Editing a nanobody against a Bacteroidota metal-sulfur cluster assembly factor

The target was a metal-sulfur cluster assembly factor from Bacteroidota, or possibly one domain of it.

Target sequence: MNIKTNSNEKCNYALQDLYHVDDPEIGLNIVDLGLLYEMYFDEVDNKLMCIMTLTTQFCPMGDAITTDTRASLAKSFPDWEVTVNLTFDPAWNFSMISPEGRTFLGR

Starting nanobody: QVQLVESGGGLVQPGGSLRLSCAASGITIEYGRLGWYRQAPGKQRELVARSRPFQPTIYADSVKGRFTISRDNDKSTVYLQMNSLKPEDTAVYYCNIRGRRIGGRGRIDSWGQGTQVTVSS

Numbering is sequential along each chain, not by an antibody scheme. The target's site comprised helical residues E9, K10, Y13, Q16, D17, Y19, H20, D32, K75, S76 and E100, plus the loop from F77 to W80. All structures and binding effects here were computed, not measured. Each candidate was compared with its parent sequence, the best design up to that point.

Candidate 1. Under E30K/R52I/I58K, predicted binding was better. In CDR2, I52 leaned on target P78 as the arginine had, and a hydrophobic side chain plausibly suited that nonpolar ring. Positions 30 (CDR1) and 58 (CDR2) made no lasting contact before or after. No single edit could be credited, and all were carried forward.

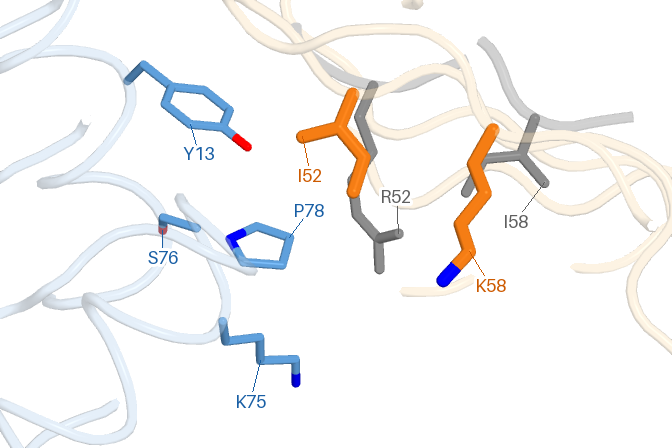
R52I and I58K near target Y13, K75, S76 and P78, with old side chains gray, new ones orange and target residues blue. Only one of the repeated predictions is pictured each time, with dashes for its possible hydrogen bonds; the text goes by what most predictions agree on, which may be fewer bonds.

Candidate 2. When Q55V/R98E/R105Y was introduced, predicted binding declined sharply, and no reliable pose emerged. In the parent sequence, CDR2's Q55 had hydrogen-bonded to the backbone of target S76, while CDR3's R98 and R105 had formed salt bridges with target D17 and D32, respectively. None of the replacements could reproduce those bonds, but the blame could not be divided.

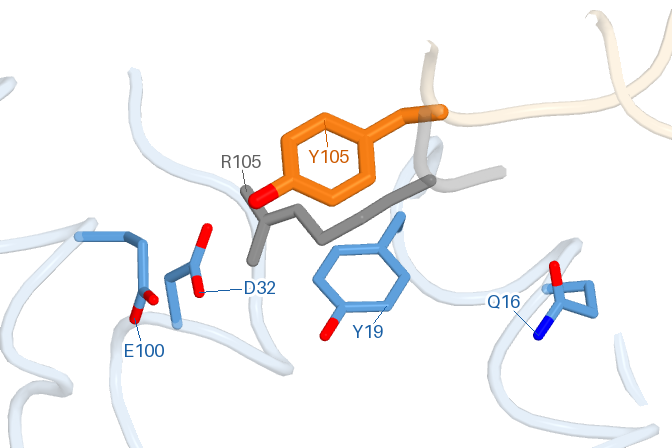
R105Y near target Q16, Y19, D32 and E100.

Candidate 3. For R33Q/F54M, the computed result was a loss relative to the parent sequence. In CDR1, Q33 made hydrogen bonds to target Y13 and the K75 backbone, which the arginine had only grazed. In CDR2, M54 still reached target K10 and Y13 but lacked the phenylalanine's contacts with E9 and F77. The lost aromatic packing may have outweighed the new bonds.

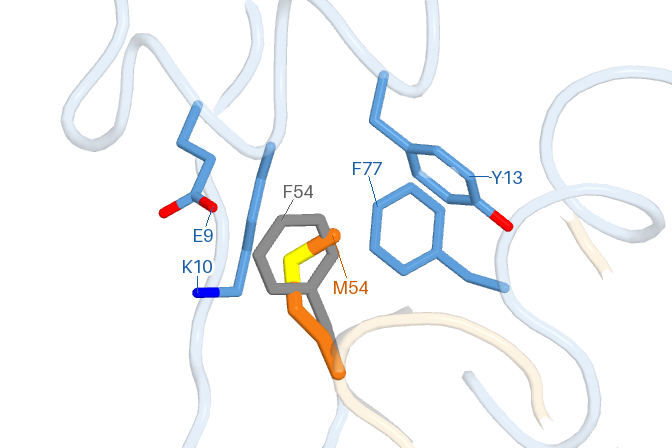
F54M near target E9, K10, Y13 and F77.

Candidate 4. With Q55S, the modelled binder appeared to hold the target more tightly. Serine gave up the glutamine's bond to target S76 and its packing on F77 and P78, and only brushed P78 and D79. Meanwhile, binder R33 gained a salt bridge with target D17, so a smaller residue may have let the binder settle more favorably. This became the parent sequence.

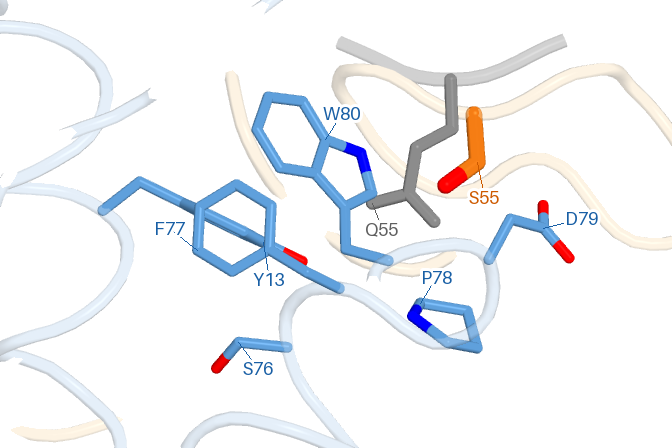
Q55S near target S76, F77, P78, D79 and W80.

Candidate 5. As a result of G104S, predicted affinity was lost. Neither residue at this CDR3 position held the target. Nearby, binder R105 gained a salt bridge with target E100, but binder G106 lost its backbone hydrogen bond to target Q16. Replacing a flexible glycine may have disturbed the loop in this parent sequence.

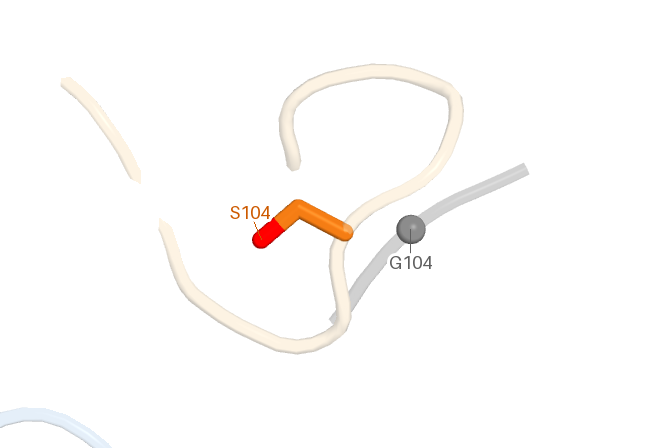
G104S, with no target residue close enough to be drawn.

Candidate 6. In silico, Y31K/R33G/P53Y lowered affinity severely and left no trustworthy pose. The edits removed Y31's hydrogen bond to target E9 and R33's salt bridge with target D17. They also put a bulky ring where CDR2's P53 had rested on target Y13. Any of these could have contributed.

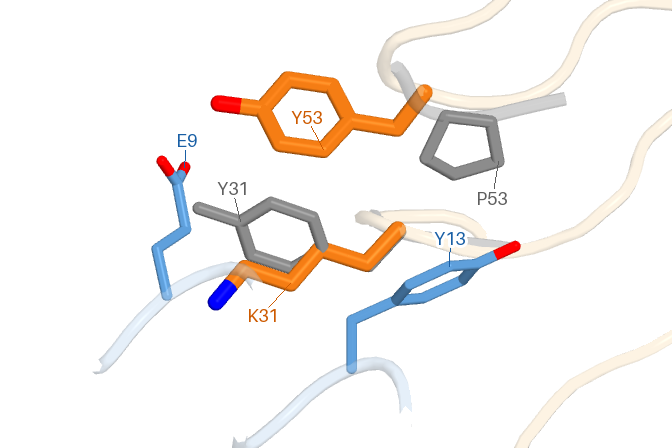
Y31K and P53Y near target E9 and Y13, with the variant laid onto the earlier design's pose.

Candidate 7. Under P53F/S55Y/R105V, predicted binding was far worse, and the binder could not be placed with confidence. Large aromatics replaced small CDR2 residues beside target Y13 and P78, perhaps crowding them. Valine also lacked the reach and charge with which R105 had engaged target Y19, E100 and D32.

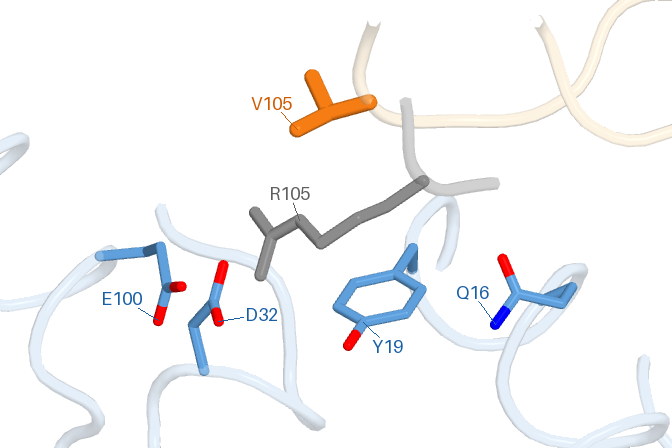
R105V near target Q16, Y19, D32 and E100, with the variant laid onto the earlier design's pose.

Candidate 8. When R33K/P53L/P56L was introduced, predicted binding fell steeply, again without a dependable pose. Lysine kept the charge but not the geometry with which R33 had bonded to target D17 and the K75 backbone. P53 had sat on target Y13 and P56 had skimmed target D79, and losing these prolines may have loosened CDR2.

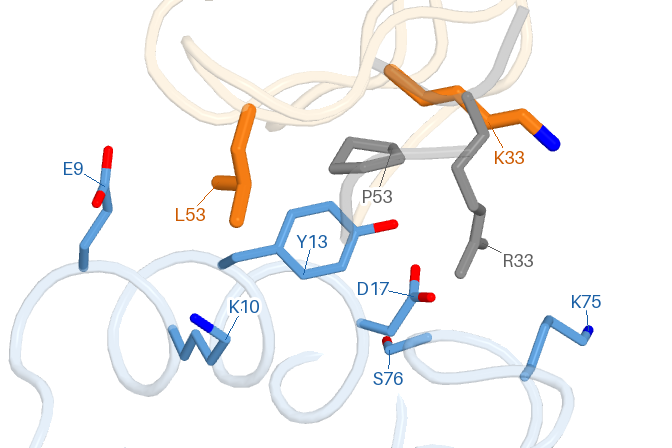
R33K and P53L near target E9, K10, Y13, D17, K75 and S76.

Candidate 9. For R98E/I108V, the computed result was a gain over the parent sequence. E98 surrendered the arginine's salt bridge with target D17 and only just reached target K75, while CDR3 position 108 stayed out of contact. Binder R33 gained a hydrogen bond to target Y13, and binder R100 came to rest on target Q16. With R33 and R107 already serving D17, another positive charge near target K75 may have been unhelpful. Both edits were kept, which also showed that R98E was not always harmful.

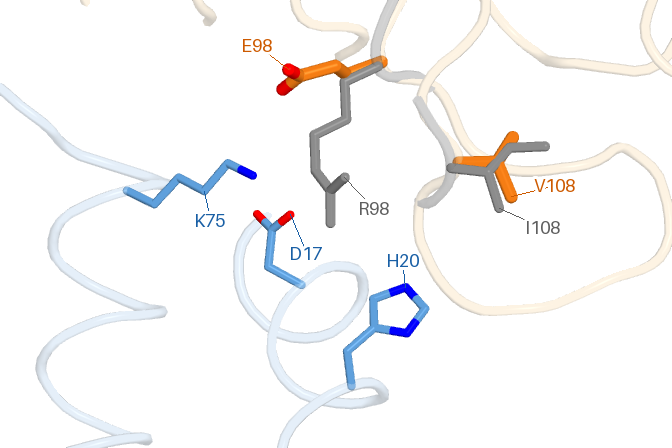
R98E and I108V near target D17, H20 and K75.

Candidate 10. With R100T/G104S, the binder was predicted to bind more tightly. In CDR3, T100 only grazed target Q16, where the arginine had packed, and S104 made no lasting contact. The contacts did not explain the gain. G104S alone had hurt earlier, so either R100T outweighed it or its effect depended on the surrounding sequence. Both edits joined the parent sequence.

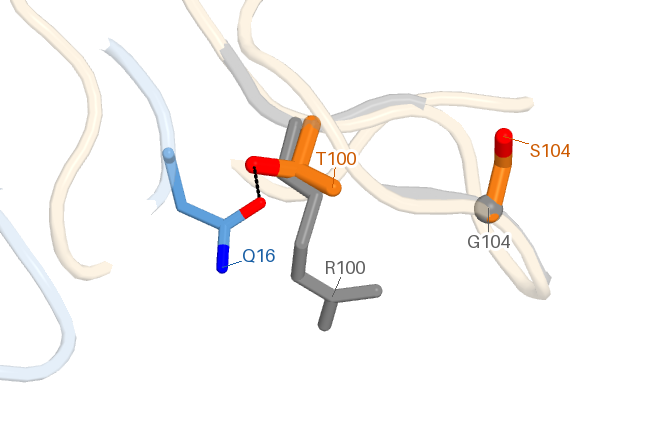
R100T and G104S near target Q16.

Candidate 11. As a result of I52V/I102P, predicted affinity was essentially neither gained nor lost. Valine preserved the packing on target P78, and CDR3 position 102 remained out of contact. Binder F54 gained a backbone hydrogen bond to target W80, while binder S55 lost the bond it had by then formed with target D79, possibly an even trade. The parent sequence stayed.

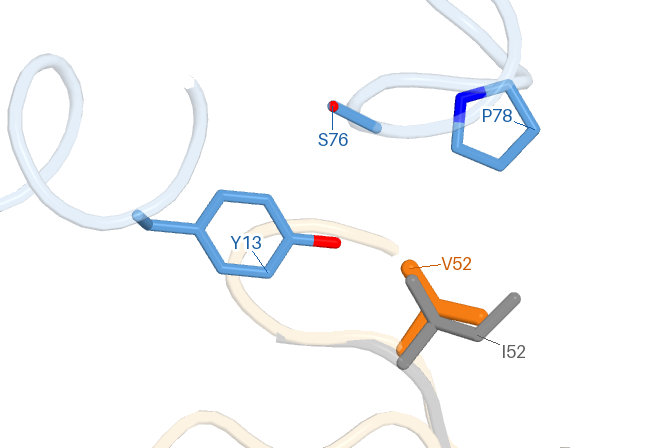
I52V near target Y13, S76 and P78.

Candidate 12. In silico, I52V/S55R lowered affinity. V52 left target P78 and only brushed Y13, while R55 lost the serine's hydrogen bond to target D79 and formed no salt bridge instead. Since valine had been tolerated in the previous candidate, the long arginine was the likelier cause.

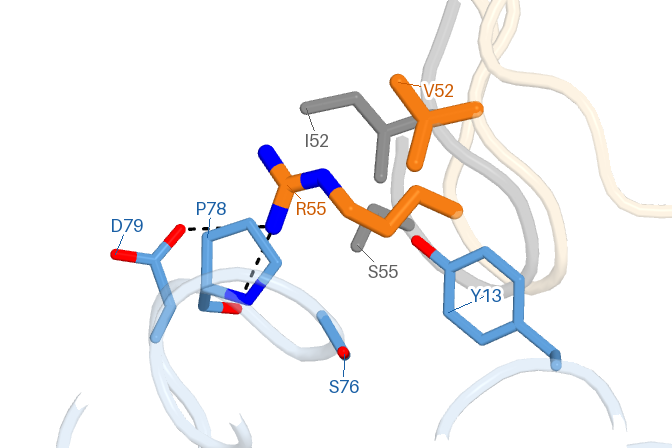
I52V and S55R near target Y13, S76, P78 and D79.

Candidate 13. Under Y31F/P53Y, predicted binding was much worse. F31 still lay against target E9 but had no hydroxyl to bond with it. Y53 took over that bond, giving up the proline's contact with target Y13, and binder I52 came off target P78. The larger ring may have displaced CDR2.

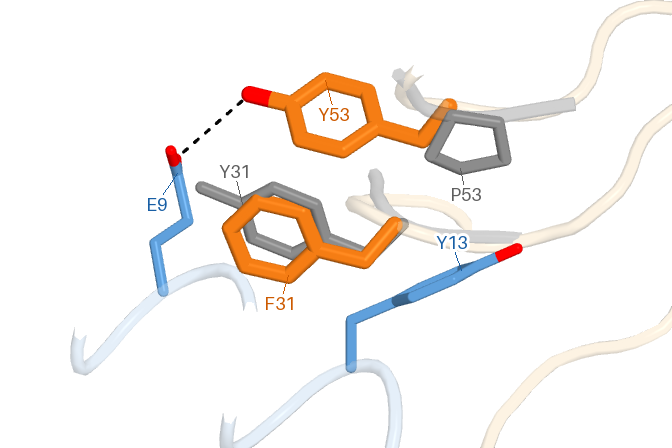
Y31F and P53Y near target E9 and Y13.

Candidate 14. When Y31K/P53A was introduced, predicted binding declined. K31 traded the tyrosine's hydrogen bond for a salt bridge with target E9, and A53 stayed on target Y13. Binder E98 also paired with target K75, although binder R107 lost packing on target D17. The new charge pairs apparently did not make up for the tyrosine ring, the proline's rigidity, or both.

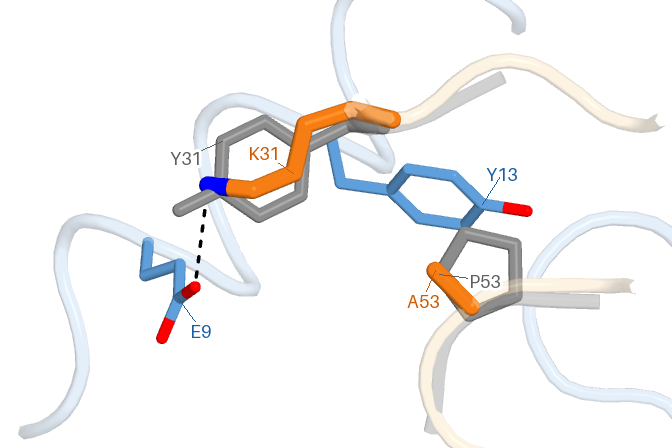
Y31K and P53A near target E9 and Y13.

Candidate 15. For R33P/G106L, the computed result was a heavy loss, with no credible pose. Proline could not supply R33's bonds to target Y13 and D17. Leucine added bulk where CDR3's G106 had made a backbone bond to target Q16, so either edit could have been disruptive.

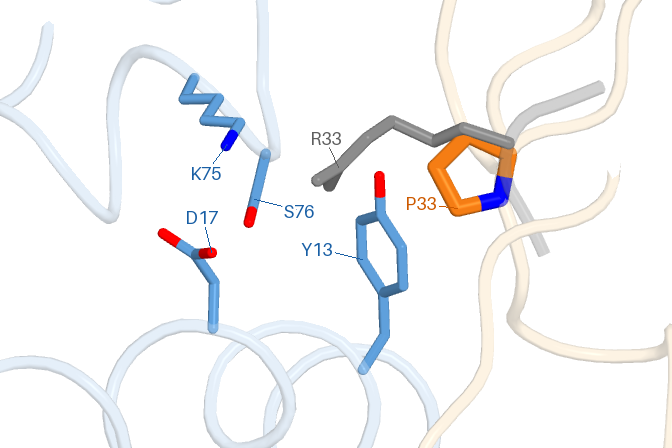
R33P near target Y13, D17, K75 and S76.

Candidate 16. With F54S, the modelled binder appeared to hold the target less tightly. Serine bonded to the backbone of target S76 and still touched F77, but abandoned E9, K10 and Y13. Binder R107 also lost its hold on target Y13, and binder G106 its bond to target Q16. This lone edit suggested that the phenyl ring helped seat the wider interface.

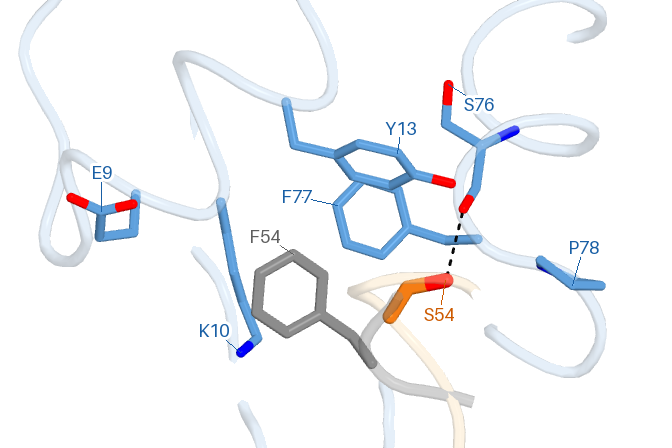
F54S near target E9, K10, Y13, S76, F77 and P78.

Candidate 17. As a result of S55R/R105F, much predicted affinity was lost, and the pose shifted. R55 lay on target W80 instead of bonding to D79. F105 found target L28 and F104, giving up the arginine's D32 salt bridge and its packing on Y19 and E100. Binder Y31 also left target E9, so the new nonpolar contacts seemed a poor exchange.

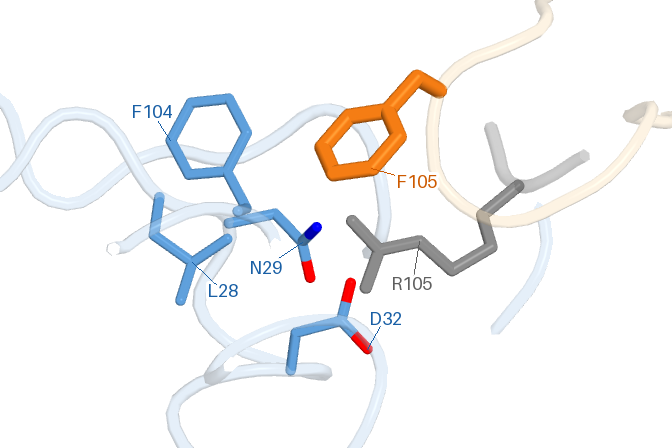
R105F near target L28, N29, D32 and F104, with the old binder laid onto the new pose.

Candidate 18. In silico, Y31W/F54K/S55Y lowered affinity drastically, and no convincing pose was found. The edits removed the hydroxyl that had bonded to target E9, put a charge in place of the ring beside target K10 and Y13, and enlarged the residue facing target D79. Their effects could not be separated.

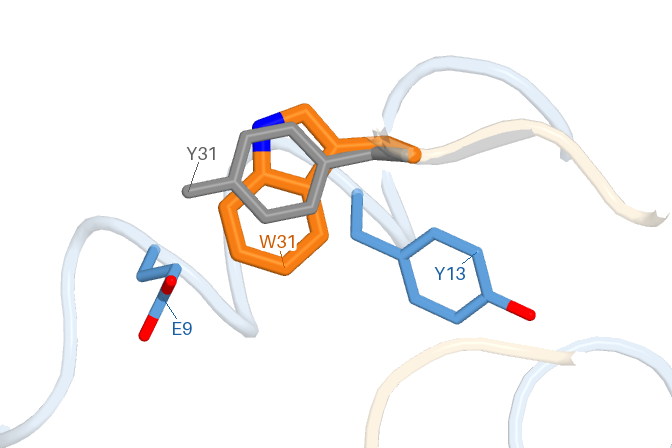
Y31W near target E9 and Y13, with the variant laid onto the earlier design's pose.

The best design overall was candidate 10, carrying E30K/R52I/Q55S/I58K/R98E/R100T/G104S/I108V. It was predicted to bind far better than the starting nanobody, with a confidently modelled interface.

Final sequence: QVQLVESGGGLVQPGGSLRLSCAASGITIKYGRLGWYRQAPGKQRELVARSIPFSPTKYADSVKGRFTISRDNDKSTVYLQMNSLKPEDTAVYYCNIEGTRIGSRGRVDSWGQGTQVTVSS

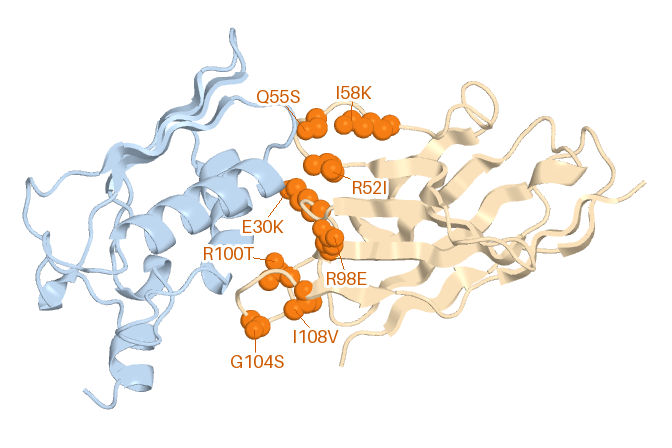
The whole final complex, with the target pale blue, the binder pale orange and side chains that differ from the start as orange spheres.

Against this target, the predictions favored rings around the E9 to Y13 stretch of helix: binder Y31 bonding to E9, compact P53 on Y13, and F54 spanning E9, K10, Y13 and F77. At the target's loop, they favored a branched hydrophobic residue at 52 on P78 and a small polar serine at 55 beside D79, which binder K58 also paired with in the final model.

The favored designs placed arginines at 33 and 107 against target D17 and at 105 against target D32, with the backbone of G106 and R107 bonding to target Q16. Position 107 was never edited, so its importance rested on contacts alone. Arginines at 98 and 100 were dispensable.

The predictions argued against replacing F54, adding bulk at 53 or 55, and altering Y31, R33 or R105. Apart from F54S, those warnings came from combined edits and were less certain for any one position.